Substitutions in a minibinder against a Symbiodinium ubiquitin-like domain-containing protein

The target was a ubiquitin-like domain-containing protein from Symbiodinium, possibly one domain of it.

Target sequence: MSIAVEVGLLSGKAVTVEVGFDETVATLKCRAQTALGVGRGRLLDSSGSVLDMSATIQTARLENGDSLTMHISQTRVQASAGAFAAILGDGSVVTWGNADYGSNSSAVQDQLKNVQQIQSCGRAFAAILDDGSVVTWGDRQRNVQYIQASRYAFLAILGLDSS

Starting binder sequence: SEELLKEAVAEFSKGLSEKEREYFFSFPLSVKKNDDGTYDMSATFDSDEDDPEYTLEMFSLFSKFHYFFMEVAENQ

Co-folded model of the target and the binder:
């Protein structure tokens, strides 16, 4: 026994996917991603709940003609001198790599929410939040020196204190 | 540094498995040379919260390439 399920993106693009009752939701998601031409996403039911990838179509209670939503979000990664920072799809930040050069964001981690953009400044990072504020971490000596030496490019972006 | 990036990509990709090549070539890379001669690098790829191993592999490949690129650039 199989059913046909509609899977749509927020853009309005949609496909119809056939899937058997004994198949998993993970299989449904994979077929939908291929048919939609997208790489990776998260599958939501009509109530907005994230579907369990290990459930069967039957266990998930999916029915013929159901409409699901595929949410696509992107991860953006930045590297500088062996230190790394990434903005995850939910606007949070993870860091890794060489701790001396900006991989340790622990002192500012509570501020790294709703991040729009990360810039690197040679062994240091600056995060620009949705509200326009700027959070920096990494090599403090390098960060200050770089800002002063490259003043055109960074004064407005890094949110320097008024002097 | 566009020519250097293309050369580094070609050389690094020779050592990748078939799966690693699929992942590596799925995201565009950007490189910027800083005033102090160091290089910054960036990429964007689709998130997959249902497959965290995918995200970790993407971070791993990005990290490995960045270290490889720094080594190549240092020998110029």
């Amino acid at each position: 026994m199989s059913i046909a399920v509609e899977v749509g993106l927020l853009s309005g693009k949609a496909v119809t996917v056939e899937v058997g009752f004994d198949e998993t939701v993970a299989t449904l998601k994979c077929r939908a991603q291929t048919a939609l031409g997208v790489g990776r996403g998260r599958l939501l039911d009509s109530s907005g709940s994230v579907l369990d990838m290990s459930a069967t179509i039957q266990t998930a209670r999916l029915e013929n003609g159901d409409s699901l939503t595929m949410h696509i979000s992107q991860t953006r990664v930045q590297a500088s001198a062996g230190a790394f920072a990434a903005i995850l799809g939910d606007g949070s930040v993870v860091t890794w790599g060489n701790a001396d050069y900006g991989s340790n964001s622990s002192a500012v981690q509570d501020q790294l929410k709703n991040v729009q953009q990360i810039q690197s400044c040679g062994r240091a990072f600056a995060a620009i939040l949705d509200d326009g504020s700027v959070v920096t971490w990494g090599d403090r000596q390098r960060n200050v020196q770089y800002i002063q030496a490259s003043r055109y490019a960074f004064l407005a972006i890094l949110g320097l204190d008024s002097s | 540094s566009e020519e250097l990036l293309k050369e580094a990509v070609a050389e690094f990709s020779k050592g990748l498995s078939e799966k690693e090549r699929e992942y590596f070539f799925s995201f565009p890379l950007s490189v910027k040379k800083n005033d102090d001669g160091t290089y910054d690098m960036s990429a964007t790829f689709d998130s997959d919260e249902d497959d965290p191993e995918y995200t970790l592999e993407m971070f791993s490949l990005f990290s490995k390439f960045h270290y490889f690129f720094m080594e190549v650039a240092e020998n110029q």

All structures and outcomes described here were computed, and none was tested in an experiment.

The first step assessed E49Q, F59V and Y67A, and the binder was predicted to underperform the starting design. In the binder's third helix, Phe59 had lain against target Thr75, Val77, Ala86, Val94 and Trp96, whereas the smaller valine reached only Trp96. Ala67 lost the tyrosine's contacts with target Gly82 and Phe84, and loop residue Gln49 traded a salt bridge to target Arg42 for a hydrogen bond. Any of these losses could have contributed, and the starting design was kept.

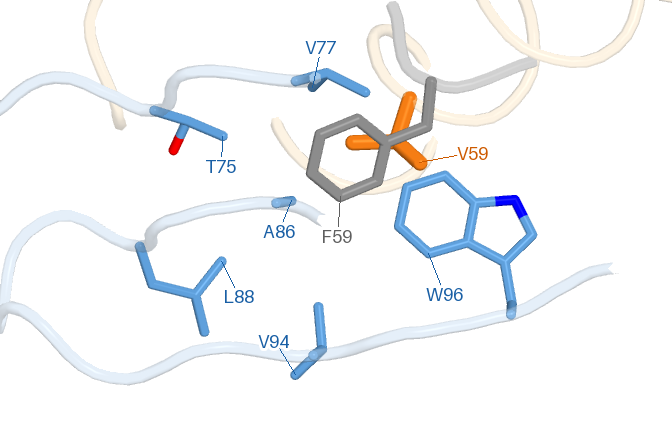
F59V near target Thr75, Val77, Ala86, Val94 and Trp96, with the old side chain gray, the new one orange and target residues blue. Only one of the repeated predictions is pictured each time, with dashes for its possible hydrogen bonds; the text follows the consensus of the predictions, so the two can differ.

Next came Y23R, D46Q, S47A and Y67L, giving a predicted looser binder. Arg23 brought a positive charge near target Arg40, probably an unfavorable pairing. On the binder's second strand, Gln46 still bonded to the backbone of target Gly39, but Ala47 lacked the hydroxyl that had bonded to target Thr75. Leu67 touched target Phe84 but not Gly82. The starting design again stayed.

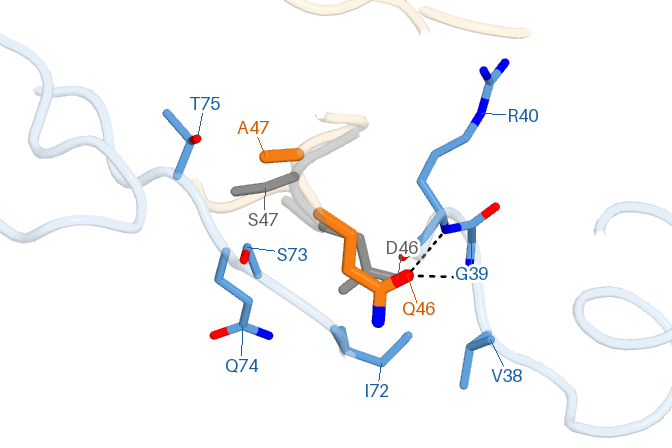
D46Q and S47A beside target Gly39, Arg40, Ile72, Ser73 and Thr75.

Together, D40N, T44S, E49P and S63T seemed to help predicted binding. Asn40, on the second strand, lost a hydrogen bond to target Ser80 but bonded to the backbone of Ser120 as well as its side chain. Ser44 still met target Gln74 and Arg76, and Thr63 still met Phe84 and Trp96. Pro49 gave up the salt bridge to target Arg42, though it may have stiffened its loop. The contacts did not clearly explain the gain, but this became the best design so far.

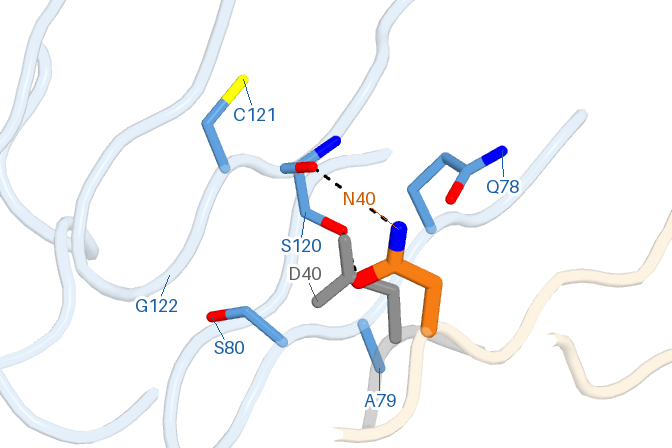
D40N near target Ala79, Ser80 and Ser120.

For predicted binding, the combination of S47Y, Y54Q, F59L and H66V was strongly detrimental and was dropped. The complex could not be modelled reliably, so only the earlier contacts offered clues. Binder Ser47 had bonded to target Ser73 and Thr75, where a bulky tyrosine might not fit. In the third helix, Tyr54 had rested against target Arg40, Phe59 had covered the patch around Trp96, and His66 had made side-chain hydrogen bonds that valine cannot.

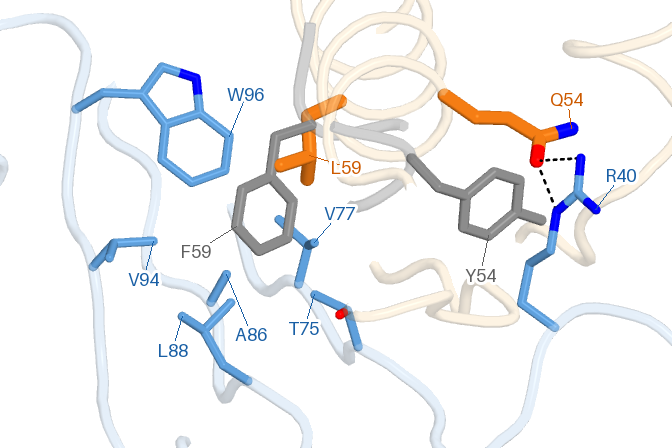
F59L and Y54Q with target Arg40, Val77, Ala86 and Trp96.

With P28N, T38S and Y67F, the binder was predicted to outperform the best design so far. Neither binder position 28 nor 38 touched the target consistently, before or after. Phe67 lost the tyrosine's hydrogen bond to target Gly82 but lay against both Gly82 and Phe84, suggesting that the ring mattered more than the hydroxyl. Binder Met41 also gained a backbone hydrogen bond with target Gln78. No substitution could be credited alone, and all three were carried forward.

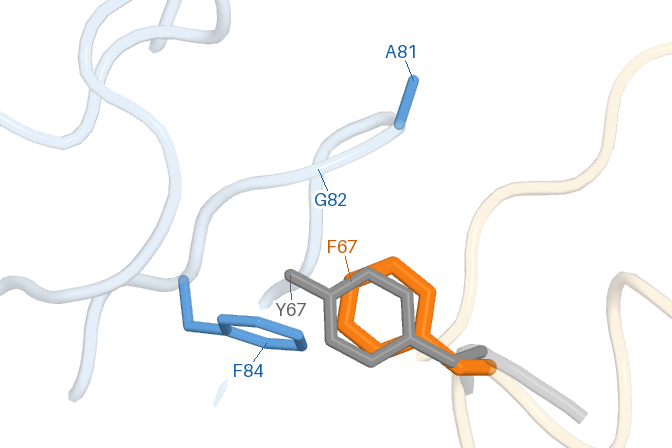
Y67F beside target Ala81, Gly82 and Phe84.

The step combining D46V, S47L and D48W produced a much looser binder in the prediction. Val46 lost the hydrogen bond to target Gly39, Leu47 lost those to Ser73 and Thr75, and Trp48 sat against Gly37 and Val38 instead of forming a salt bridge with Lys29. Hydrophobic side chains apparently suited this polar, positively charged region poorly, and none was kept.

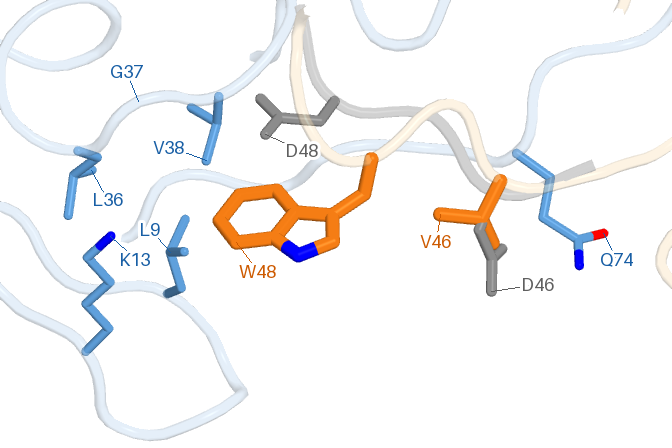
D48W and D46V near target Gly37, Val38 and Gln74, with the old binder superimposed on the new pose.

A43V, F45L and F67I appeared to hurt modelled binding and were discarded. Val43 and Leu45 kept the backbone hydrogen bonds pairing the binder's strand with target Val77 and Thr75. Ile67, however, had no lasting contact where phenylalanine had met target Gly82 and Phe84, and binder Asp46 lost hold of target Gly39 and Ile72. Either loss might have outweighed the new side-chain contact between Val43 and Val77.

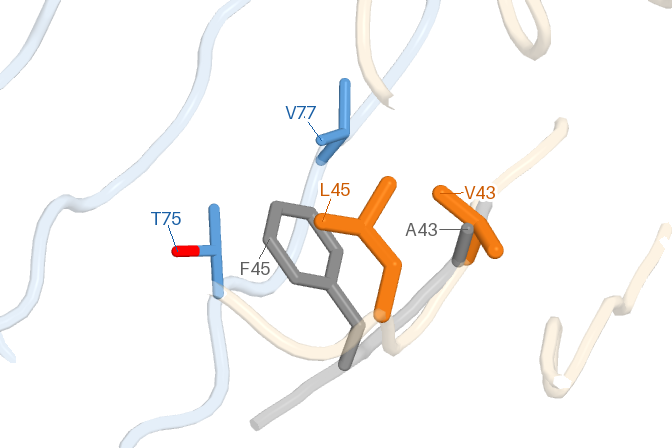
F45L and A43V next to target Thr75 and Val77.

The predicted effect of S44T, E57I and H66Y was detrimental. Thr44 touched target Arg76 as serine had, and binder position 57 stayed out of the interface. Tyr66 still lay against target Ala79 and Phe84, but its hydrogen bonds shifted from the backbone of Ser80 and Ala81 to that of Ala81 and Gly82. The longer side chain may have fitted this loop less well. The best design so far was unchanged.

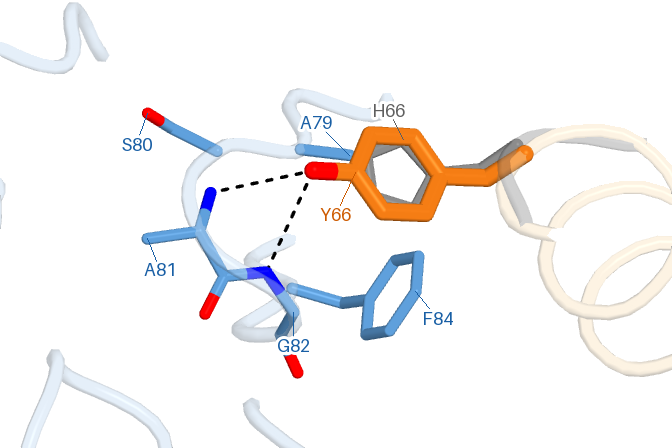
H66Y with target Ala79, Ser80, Ala81, Gly82 and Phe84.

When S47Q, D48H and H66I were assessed, the binder was predicted to fall far short of the best design so far, and no trustworthy arrangement of the complex emerged. The set lengthened the side chain beside target Thr75, removed the negative charge facing Lys29, and took away the ring that bonded to the Ser80 loop. Which mattered most was unclear, and all were dropped.

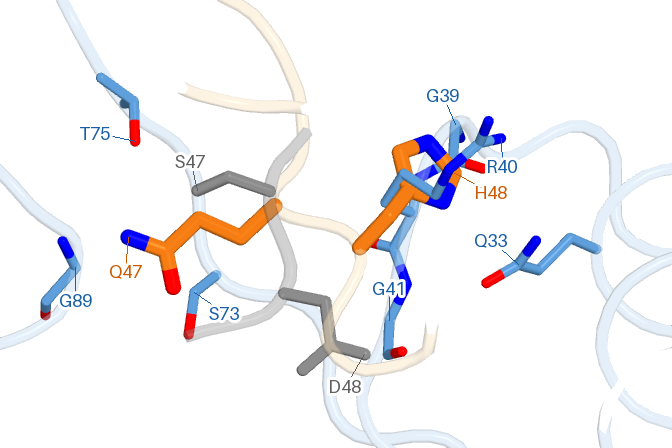
S47Q and D48H near target Arg40, Gly41, Ser73 and Thr75, with the variant superimposed on the earlier design's pose.

Evaluating D36E, N40E and S42Q gave a binder expected to be about as tight as the best design so far. Glu36 made no persistent contact. On the second strand, Glu40 bonded to target Ser120 and Gln42 to target Gln78, where their predecessors had only grazed the surface. Such bonds may merely have replaced bonds to water, and the substitutions were not adopted.

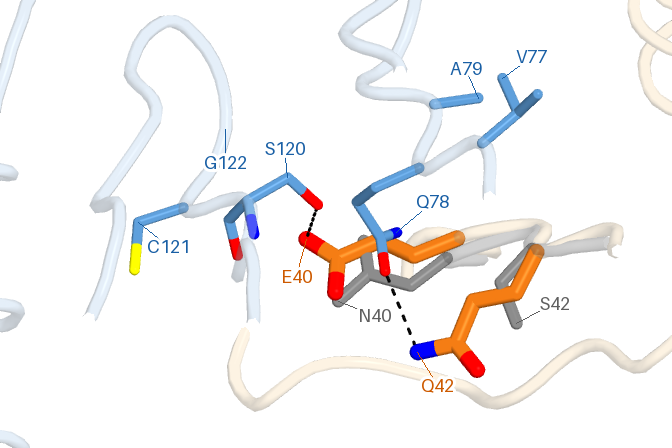
N40E and S42Q near target Gln78, Ala79 and Ser120.

F45Y, D46N and F59L seemed to matter little for predicted binding and were left behind. Tyr45 met target Thr75 as phenylalanine had, and Asn46 bonded to the backbone of target Val38 instead of Gly39. Leu59 retained only target Trp96. A new salt bridge from binder Asp48 to target Arg40 may have compensated, or the wider reach of Phe59 may have been dispensable.

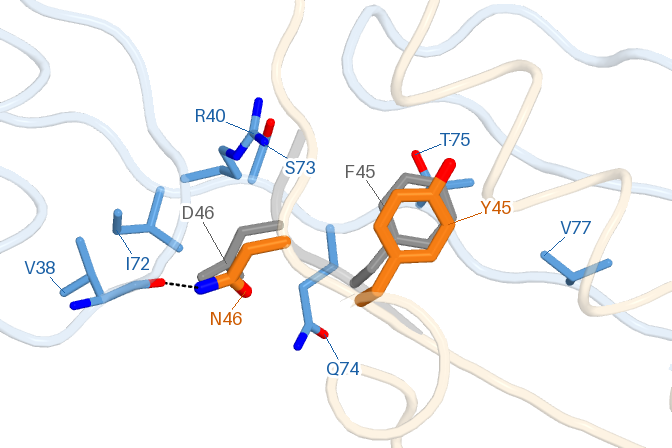
D46N and F45Y with target Val38, Ile72 and Thr75.

As for M41L, D46Y and F59W, their computed effect on binding was unfavorable. Leu41 preserved the backbone bonds to target Gln78 and Ala79. Tyr46 spread over target Val38, Ile72 and Gln74 but lost the bond to Gly39, while Trp59 reached Leu88 and left Thr75 and Val77. The larger rings may have unsettled the fit, since binder Ser47 and His66 also lost hydrogen bonds. The set was rejected.

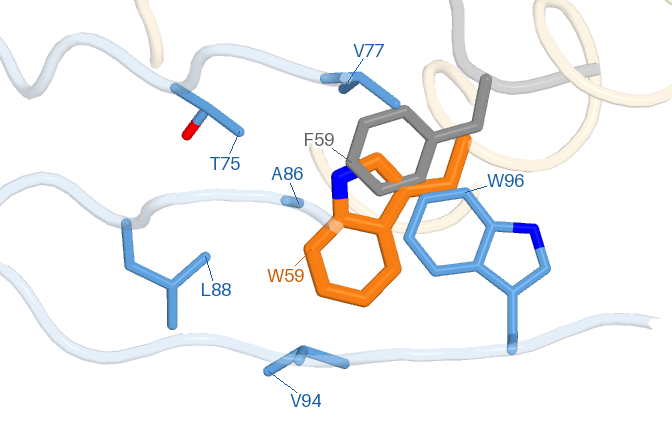
F59W among target Thr75, Val77, Ala86, Leu88, Val94 and Trp96.

The binder carrying D35S, S42G and F59V was predicted to perform like the best design so far, which was retained. Binder position 35 remained off the interface, and position 42 still only brushed target Val77 and Gln78. Val59 again touched only target Trp96, this time without an overall penalty. That suggested the first step's loss owed more to its other substitutions, although the surrounding sequence had since changed.

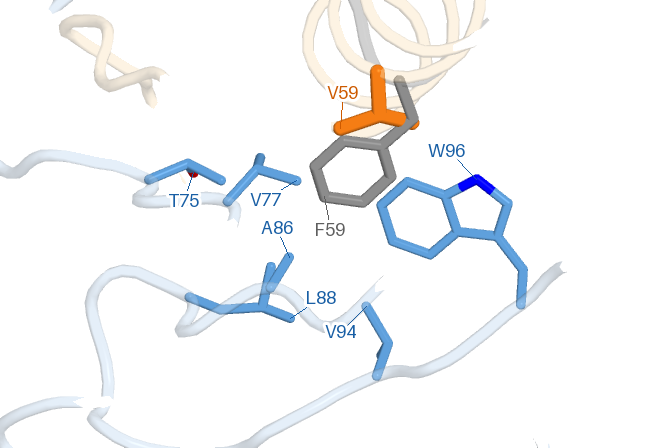
F59V with target Thr75, Val77, Ala86, Val94 and Trp96.

A step with F25Y, S26D and M41L yielded a predicted tighter binder, which became the best design so far. Tyr25 and Asp26, in the second helix, had no stable contact with the target, and Leu41 made the same backbone bonds as methionine. Binder Asn40 regained a hydrogen bond to target Ser120. The contacts explained little, so the benefit may have come through the binder's own fold.

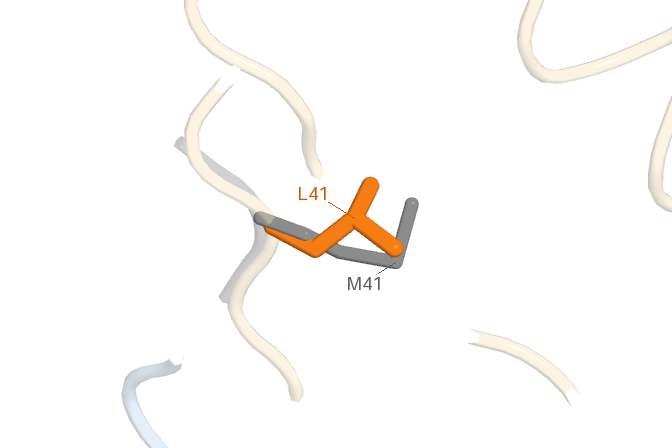
M41L, with no target residue near enough to be drawn.

S44I, F59L and F62W appeared to hurt predicted binding badly and were not kept. Ile44 still met target Gln74 and Arg76, while Leu59 touched only Ala86 and Trp96. Trp62 kept target Val77 and Phe84 but lost Ala79, and binder Leu41 lost its backbone bonds to Gln78 and Ala79. Because F59L had been tolerated earlier, a plausible reading was that the bulky tryptophan pried this end of the strand pairing apart.

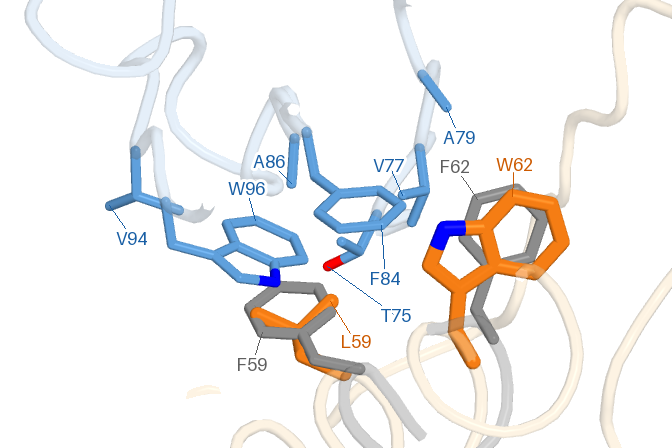
F59L and F62W near target Val77, Ala79, Phe84, Ala86 and Trp96.

In modelled binding, L41G, F45L and P49Y were highly detrimental, and the binder could not be placed with confidence. Leu41 and Phe45 had paired with target Ala79 and Thr75, whereas Pro49 had only skimmed Arg42 and Ser73. Glycine favors strands poorly and may have loosened the pairing, though the other substitutions could have contributed. None was carried forward.

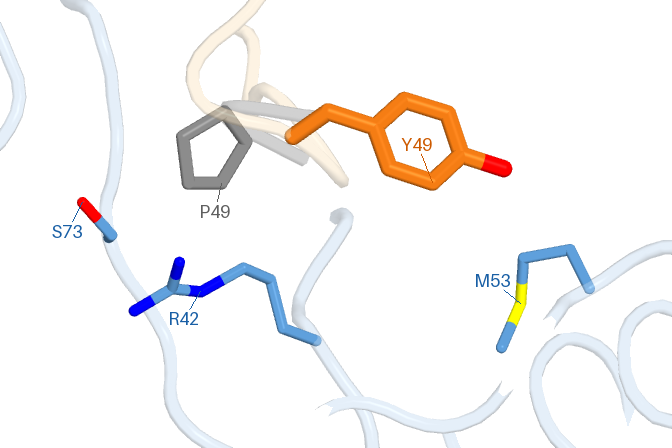
P49Y near target Arg42, Met53 and Ser73.

Assessed together, Y23D, F27L and S44I were predicted to match the best design so far and were not adopted. Asp23, like the tyrosine, hardly reached target Arg40, and binder position 27 stayed clear of the target. Ile44 kept the contacts with target Gln74 and Arg76. Its tolerance here added to the suspicion that F62W had driven the earlier loss.

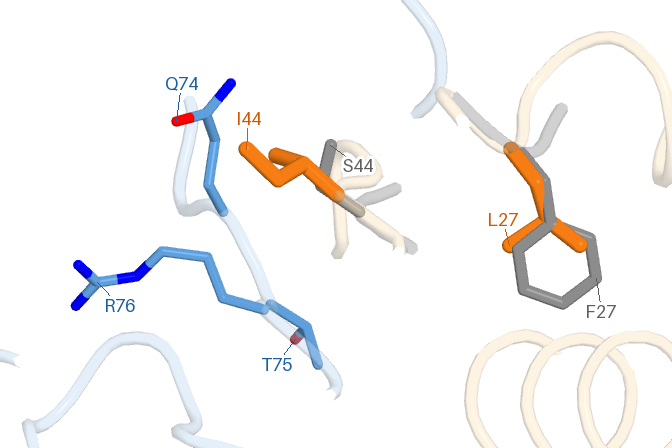
S44I and F27L, with target Gln74, Thr75 and Arg76.

The best design overall was the one formed by adding F25Y, S26D and M41L to the earlier P28N, T38S, D40N, T44S, E49P, S63T and Y67F. It was predicted to bind far better than the start, with a confidently modelled interface.

Final binder sequence: SEELLKEAVAEFSKGLSEKEREYFYDFNLSVKKNDDGSYNLSASFDSDPDDPEYTLEMFSLFTKFHFFFMEVAENQ

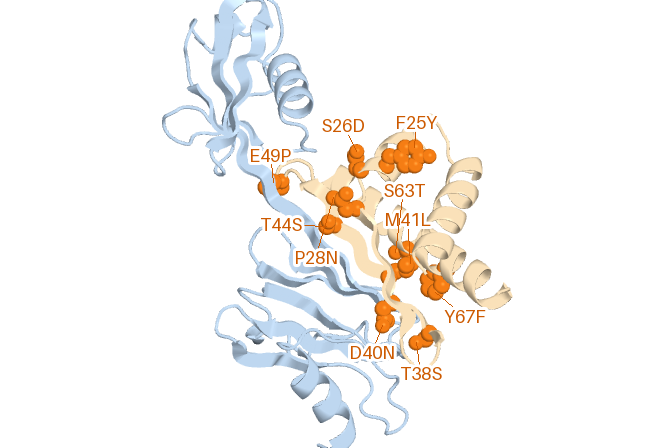
The whole final complex, with the target pale blue, the binder pale orange and side chains that differ from the start as orange spheres.

The predictions favored a binder strand pairing through residues 41, 43, 45 and 47 with target Ala79, Val77, Thr75 and Ser73. Serine suited binder position 47, where its hydroxyl reached target Thr75, and aspartate or asparagine suited position 46. In the adjoining binder loop, Asp48, Asp50 and Asp51 complemented target Lys29, Arg42 and Arg40.

On the binder's third helix, the favored arrangement was Phe62, His66 and Phe67 around target Phe84, with histidine also bonding to the Ser80 loop and Thr63 to Trp96. Position 59 carried phenylalanine but tolerated smaller hydrophobic residues, and positions 42 and 44 were permissive. Although substitutions were only tried in groups, the predictions argued against replacing binder Ser47, Asp48 or His66, and against glycine at 41, tryptophan at 59 or 62, large hydrophobic residues at 46, and nonaromatic residues at 67.